Side-chain swaps in a minibinder against a PEPxxWA-CTERM protein

The target, a PEPxxWA-CTERM sorting domain-containing protein from Alphaproteobacteria: MRNTLRALCATAAAAVALTAASSASALTVTIYNDDLPLPAGQTMIEDFDAVNASGQFSFVGDANTFVRDGSLGLWDSVSAPPPGDTTNYFTITGGGKATLTSAEGMGSFSFFLGSPDNYNFVKFTDFSGNSVTLQGSQIWNATTGDNGDQSWGRRVSYNFDGSVIKTVEFSSTGNSFEFDSLASAPVPEPASWALMIMGFGTAGAMIRRRRTASTFA

The starting 90-residue minibinder: MKVKAEPIKIPPGRNFFVKSVEAGDYKILIQVAFIDGELKVKHAEVAGKSPEEIEVELIVEGYEVTVYLIPDGKDPSPPSKGRKAKVKKL

Modelled complex:
């Protein structure tokens, strides 16, 4: 009773911010005990129910990826829904891969999952082809050390700290990788840059460069 | 008896579509995916108080898929040119 009640009460706890630096592009990891609300500034991209990837986003899965009804519970020896998820969720079986692509780029990304296994991978790739891969507990990289807690699911949010991420690739070498509710925020444009450009009135090259960047979408 | 679902269209940002179909005391989740240039039934699950085994017939017309449930020993419909798959009870 105490542990069950504490897990449920803990889901209302504030997000815990974690820093995971793996390269020149810093990566900040924040854990939210609940699926909703979304991290500030993010919008839902794909929830495998009412919200489907469209517009500047695509989400493509291979033959070893499946949407499941979370209310059905355990798919014996293959997949279980993220804890507390009774909606449709996504599962990747051994050898499977799915890719979220943003034509305009992501400044942050989050998703909802249960404890990831050591055969689960998430790879972030920028528009230059530079990438960072997280494996197993790194996906849920909790300084809390609860990367095996099966009692409740979490939303994990990644801030790319100024990097512009093009793709998020999910993969697993074993059964399985389960998650839901993909969300992201665009790379914010500093308001001071916009005011500076307009204030000059002669920064045509800067305006063309800014316009060229936005046509990348 | 065939239970027809509304046609399934694959959203522009995905290579797959998912549809829930309810029939009597059971529910089927059907997944259709475009893989290697082919439109396929990727997965189908059935839950609830269903018969031991249920046949699913899919009729593919361009980018639209119509799902039919065919209970064991019953086919009240005219011949279909669809694809059939067995669906396991969970």
């Amino acid at each position: 009773m105490r542990n069950t009640l504490r897990a449920l009460c803990a889901t209302a706890a504030a997000a815990v911010a974690l820093t995971a630096a793996s390269s020149a592009s810093a990566l900040t990891v924040t854990i939210y005990n609940d699926d909703l609300p979304l991290p500030a500034g993010q919008t839902m991209i794909e929830d495998f129910d009412a919200v489907n990837a469209s517009g500047q986003f695509s989400f493509v899965g291979d033959a070893n990826t499946f949407v499941r009804d979370g209310s059905l519970g355990l798919w014996d020896s293959v997949s279980a829904p993220p804890p507390g998820d009774t909606t449709n969720y996504f599962t990747i079986t051994g050898g499977g891969k799915a890719t979220l692509t943003s034509a305009e780029g992501m400044g942050s990304f989050s998703f909802f999952l249960g404890s990831p296994d050591n055969y689960n991978f998430v790879k972030f790739t920028d528009f230059s082809g530079n990438s960072v891969t997280l494996q197993g507990s790194q996906i849920w990289n909790a300084t809390t050390g609860d990367n095996g807690d099966q009692s409740w699911g979490r939303r994990v949010s990644y801030n790319f700290d100024g990097s512009v991420i093009k793709t998020v690739e999910f993969s697993s070498t074993g059964n399985s990788f389960e998650f839901d509710s993909l969300a992201s925020a665009p790379v914010p444009e500093p308001a001071s840059w916009a005011l500076m450009i307009m204030g000059f009135g002669t920064a045509g090259a800067m305006i063309r460069r800014r316009r060229t960047a936005s046509t990348f979408a | 008896m065939k239970v027809k679902a509304e046609p399934i269209k694959i959203p522009p940002g995905r290579n797959f579509f998912v549809k829930s179909v309810e029939a009597g005391d059971y529910k089927i989740l059907i997944q259709v995916a475009f893989i290697d240039g082919e439109l396929k039934v990727k997965h189908a699950e059935v839950a609830g108080k269903s018969p031991e085994e249920i046949e699913v017939e899919l009729i593919v017309e361009g980018y639209e898929v119509t799902v039919y449930l065919i209970p064991d020993g019953k086919d009240p419909s005219p011949p279909s040119k669809g694809r059939k798959a067995k669906v396991k009870k969970l």

The site lies mostly on target strands and loops. It offers a hydrophobic patch (Phe48, Phe59, Val67, Phe90), further aromatic rings (Phe66, Trp75) and charged side chains (Glu46, Arg68, Asp69). All structures and changes in binding here come from computation, not experiment. Each candidate is compared with the parent sequence, meaning the best design so far, and its swaps carry forward only if it improves on that parent.

1. Is Asn15→Gln a favourable change for binding? No, it is predicted to be highly unfavourable. In a binder loop, Asn15 rests against target Val60 and hydrogen-bonds to the backbone of target Gly61. The candidate cannot be docked reliably. Glutamine keeps the amide, so its extra length is the likely problem.

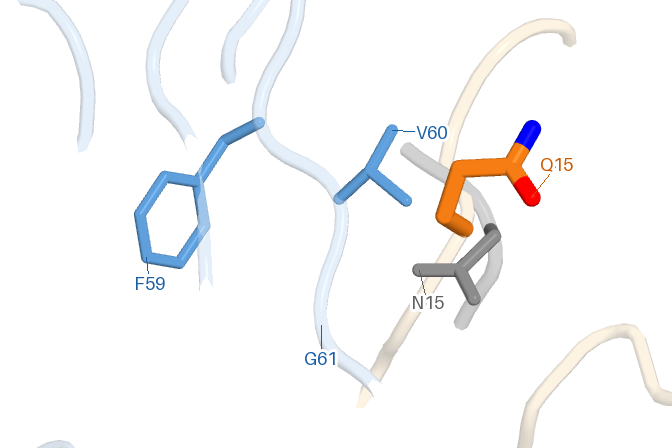
Asn15→Gln is laid onto the parent's pose near target Phe59, Val60 and Gly61, with the old side chain gray, the new one orange and target residues blue. The close-ups each come from a single predicted structure, whose polar contacts are dashed; only those that persist from model to model count as bonds in the text.

2. Would the Gln31→Ile variant bind less well than the parent sequence? Yes, far less well, by prediction. Gln31, on the binder's third strand, lies against target Phe66 and Val67 and hydrogen-bonds to the latter's backbone. Isoleucine's side chain cannot make that bond, which may be why no convincing complex emerges.

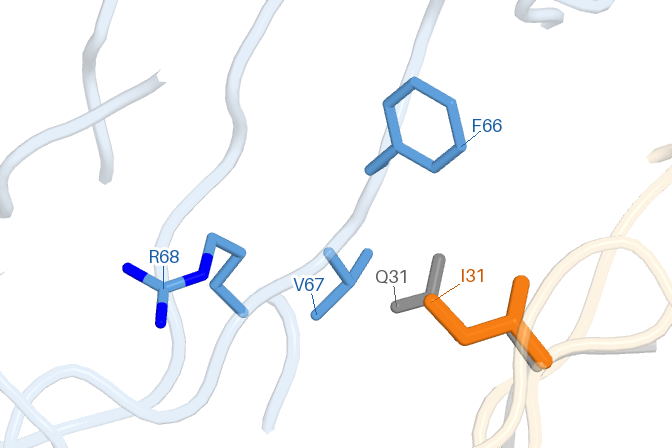
Gln31→Ile is laid onto the parent's pose beside target Phe66, Val67 and Arg68.

3. Is the Arg14→Asn variant a stronger binder than its parent? No, it is modelled as much weaker. The binder's loop residue Arg14 forms a salt bridge with target Glu46 and a hydrogen bond with target Asn52. Short, neutral asparagine cannot supply the bridge, a plausible reason why the binder's placement becomes uncertain.

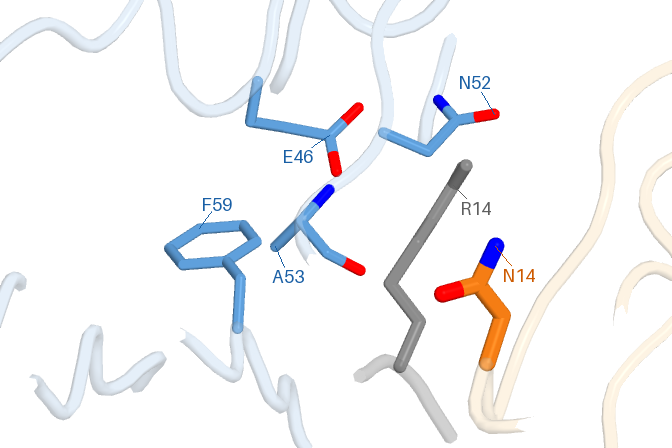
Arg14→Asn is shown with target Glu46, Asn52, Ala53 and Phe59.

4. Does Gln31→Asn help or hurt? It helps predicted binding, and Asn31 joins the parent sequence. The shorter amide still touches target Phe66 and bonds to the backbone of target Val67, though it no longer packs against that valine here. No new contact explains the gain; perhaps a less flexible side chain makes the same bond at lower cost.

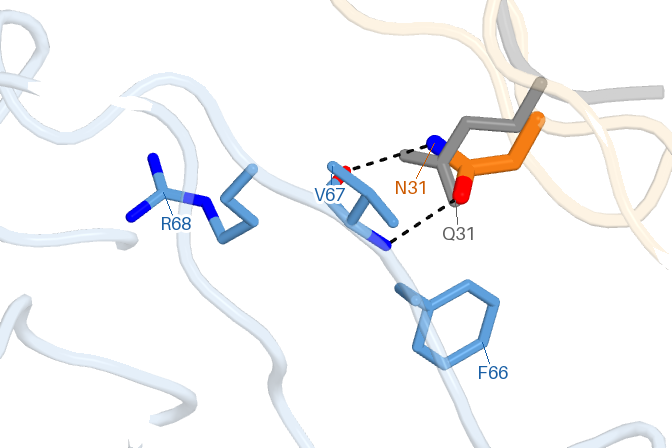
Gln31→Asn is shown with target Phe66, Val67 and Arg68.

5. Is Gly13→Val/Asn31→Glu a favourable change? It is computed to be neutral, so neither swap is kept. In the binder loop, Val13 retains glycine's backbone bond to target Phe59, loses that to Ala53 and meets Ser58. Binder Glu31 keeps the contact with target Phe66 and the modelled bond to Val67, and adds packing on Val67. The pose also shifts, and the swaps' separate effects are unknown.

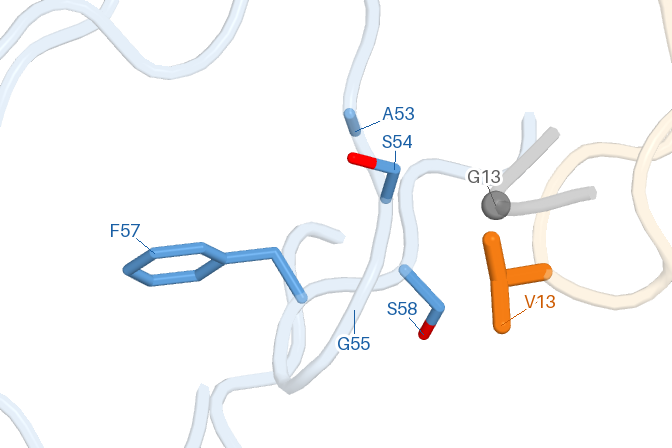
Gly13→Val appears near target Ala53, Ser54 and Ser58.

6. Would Phe16→Leu/Ala47→Ile bind less well than the parent sequence? Yes, it is expected to bind far less well. Phe16, on the binder's second strand, nestles among target Phe48, Phe59, Val67 and Phe90, while Ala47, on its fourth, touches target Leu72. The candidate has no dependable pose. Lost aromatic packing, crowding by isoleucine or both could be responsible.

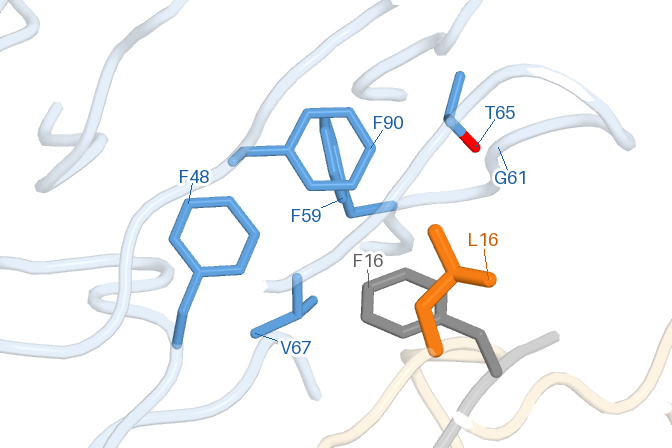
Phe16→Leu appears among target Phe48, Phe59, Val67 and Phe90.

7. Does Arg14→Glu make a stronger binder? No, the prediction is a far weaker one, with no clear docking position. A negative charge replaces the positive partner of target Glu46, so repulsion is plausible. Since neutral asparagine also fares badly, losing arginine's charge and reach may be enough.

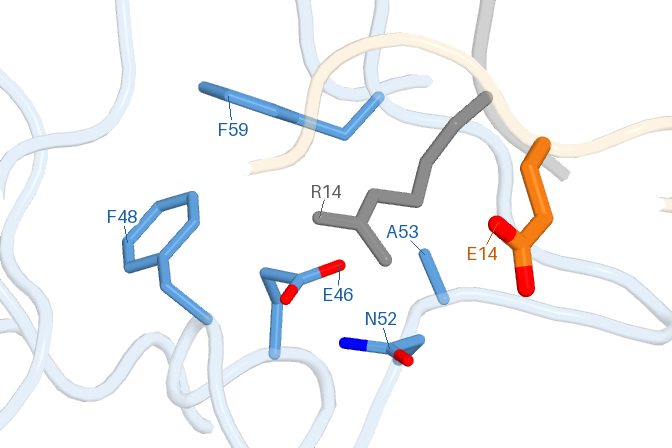
Arg14→Glu is shown near target Glu46, Phe48 and Asn52.

8. Does Phe16→Leu alone help or hurt? It greatly hurts predicted binding, leaving no trustworthy pose even with binder Ala47 intact. Leucine is hydrophobic but lacks a broad, flat ring, and probably covers the target's phenylalanine cluster less fully.

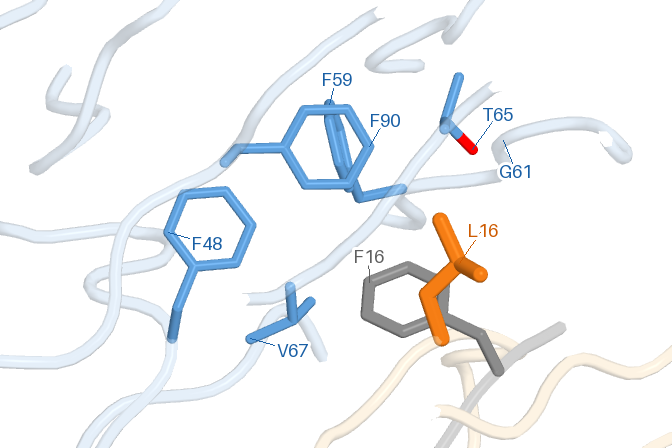
Phe16→Leu is shown against target Phe48, Phe59, Val67 and Phe90.

9. Is Ser20→Lys favourable for binding? Yes, it is predicted to be highly favourable, and Lys20 is carried forward. Serine, on the binder's second strand, has no lasting contact with the target. Lysine reaches target Asp69 for a salt bridge and target Asn88 for a hydrogen bond, which probably explains the gain. Binder Ile35 also moves its contact from target Ala63 to Asp62.

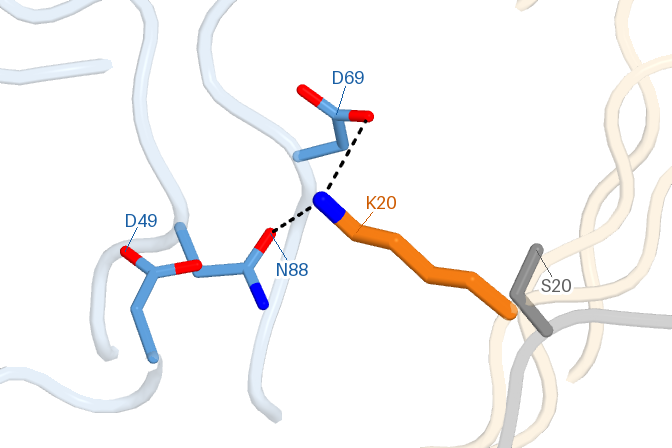
Ser20→Lys is shown with target Asp49, Asp69 and Asn88.

10. Would the Leu29→Ala variant bind less well than its parent? No, about as well in the model, and Leu29 stays. This third-strand leucine leans on target Arg68 and Asp69, whereas alanine makes no persistent contact. That packing against charged residues seems to contribute little.

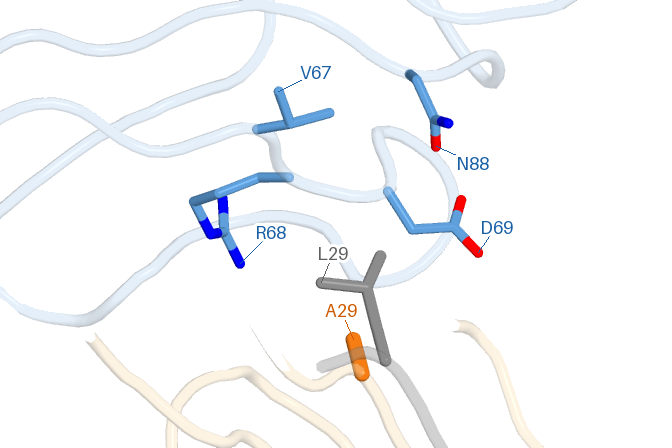
Leu29→Ala appears beside target Val67, Arg68, Asp69 and Asn88.

11. Is the Gly13→Pro variant a stronger binder than the parent sequence? No, it is computed to be weaker. Proline touches target Ser54 and Ser58, but the backbone bond to target Phe59 disappears. Binder Pro11 and Arg14 also lose packing on target Asn52 and Glu46, respectively. Valine keeps the Phe59 bond in candidate 5, which suggests that proline's rigid ring and missing amide hydrogen matter more than its bulk.

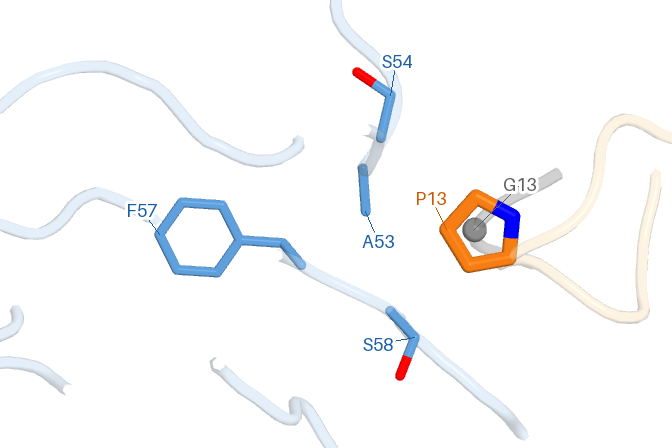
Gly13→Pro is shown with target Ala53, Ser54, Phe57 and Ser58.

12. Does Phe16→Leu/Pro76→Leu help or hurt? It hurts modelled binding. Binder position 16 trades contacts with target Phe48, Phe59 and Val67 for Phe90. In a binder loop, Leu76 only grazes target Trp75, where proline has no stable contact in this parent. The loss is milder than in candidate 8, perhaps because Lys20 now helps anchor the binder, though a role for Leu76 cannot be excluded.

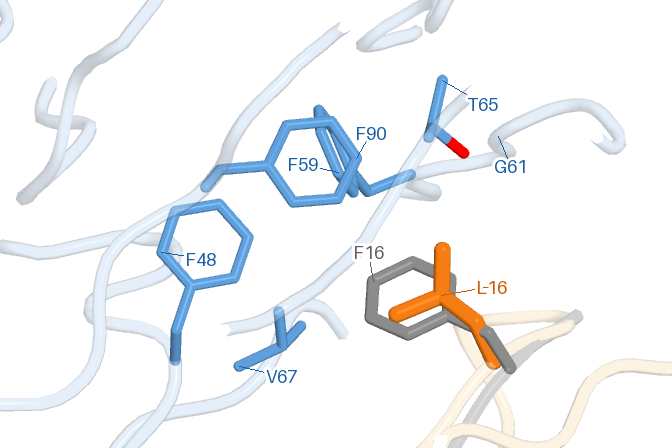
Phe16→Leu is drawn with target Phe48, Phe59, Val67 and Phe90.

13. Is Asn31→Ile/Pro78→Gln a favourable change? No, the prediction is strongly unfavourable, and the binder's position is unresolved. The swaps remove the amide that bonds to target Val67 and a loop proline that rests on target Trp75. Candidate 2 makes isoleucine a likely cause, but glutamine's share is unknown.

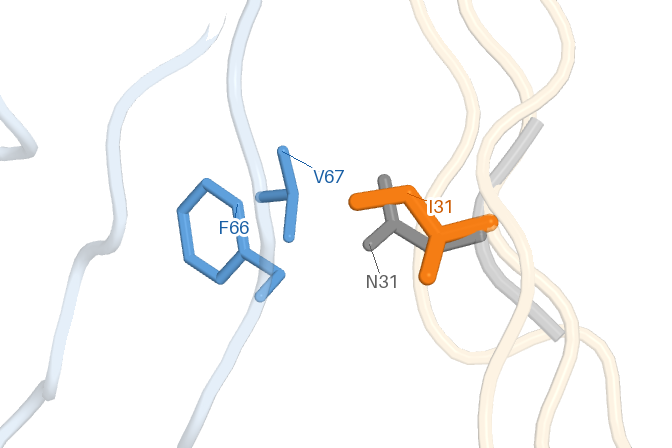
Asn31→Ile appears beside target Phe66 and Val67.

14. Would Phe17→Ala/Ser77→Asn bind less well than the parent sequence? No, it is expected to bind better, and both swaps are kept. Position 17, on the binder's second strand, makes no consistent target contact before or after. In a binder loop, Ser77 brushes target Arg68, Leu74 and Trp75, and Asn77 brushes only Trp75. Binder Lys42 gains packing on target Thr65, but the contacts offer no clear explanation, and neither swap can be credited alone.

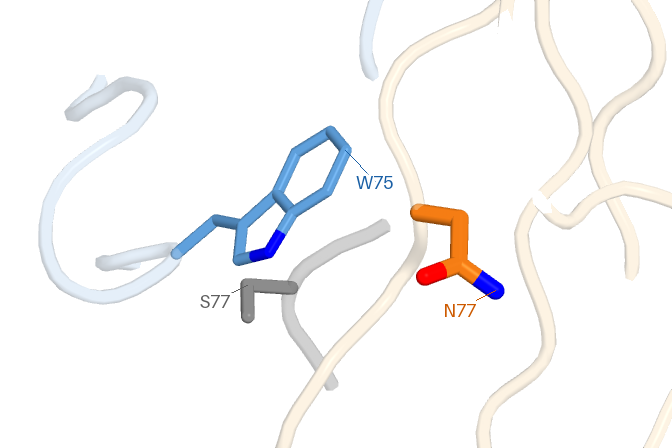
Ser77→Asn is shown near target Trp75, with the parent laid onto the new pose.

15. Is the Phe16→Ala variant a stronger binder than its parent? No, it is predicted to be weaker. Alanine gives up the ring's contacts with target Phe48, Phe59, Val67 and Phe90. Binder Gly13 also loses its bond to target Ala53, and binder Lys42 its packing on target Thr65. Like leucine, alanine appears too small for the patch.

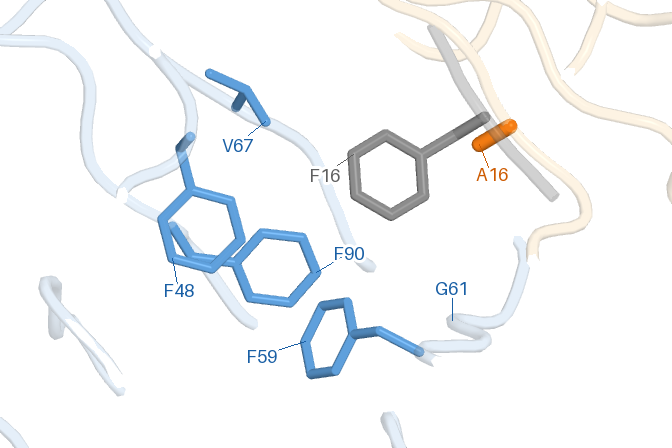
Phe16→Ala is shown among target Phe48, Phe59, Val67 and Phe90.

16. Does Asn31→His help or hurt? It hurts computed binding, although histidine keeps the packing on target Phe66 and Val67 and the bond to the latter's backbone. Elsewhere, binder Lys42 loses hydrogen bonds to target Asp62 and Thr65 and bonds to the backbone of target Ala63 instead. The bulkier ring may disturb that network indirectly.

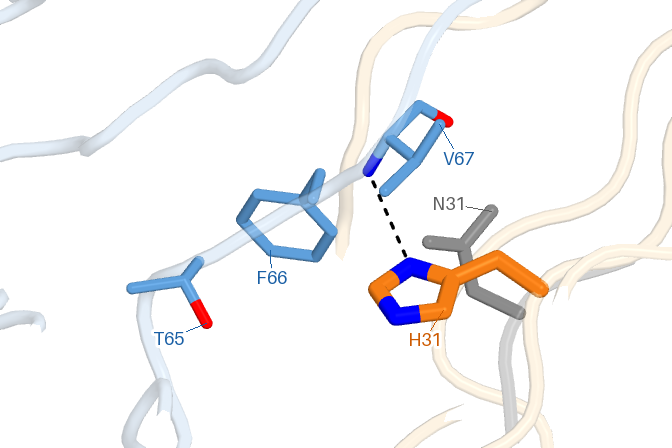
Asn31→His is shown with target Thr65, Phe66 and Val67.

The best design overall is candidate 14, carrying Phe17→Ala/Ser20→Lys/Gln31→Asn/Ser77→Asn. It is predicted to bind far better than the start, and its interface is modelled with confidence.

Its sequence: MKVKAEPIKIPPGRNFAVKKVEAGDYKILINVAFIDGELKVKHAEVAGKSPEEIEVELIVEGYEVTVYLIPDGKDPNPPSKGRKAKVKKL

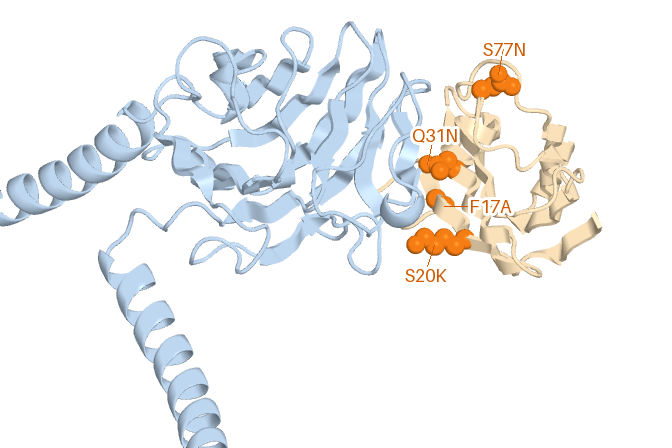
The whole final complex shows the target in pale blue and the binder in pale orange, with side chains that differ from the start as orange spheres.

The predictions favour a binder that sets an aromatic ring, Phe16, into the target's hydrophobic patch and supports it with well-matched polar groups. Long, positive side chains suit binder positions 14 and 20, opposite target Glu46 and Asp69. Short amides suit binder positions 15 and 31, where they bond to the target backbone at Gly61 and Val67. Binder position 13 does best with its backbone free to bond to target Phe59, while Leu29 appears dispensable. Binder Lys42, His43 and Glu45 also line the interface but are never varied. The predictions disfavour shrinking the binder's Phe16, removing or reversing the charge of its Arg14, lengthening its Asn15, or giving it proline at 13 or isoleucine or histidine at 31.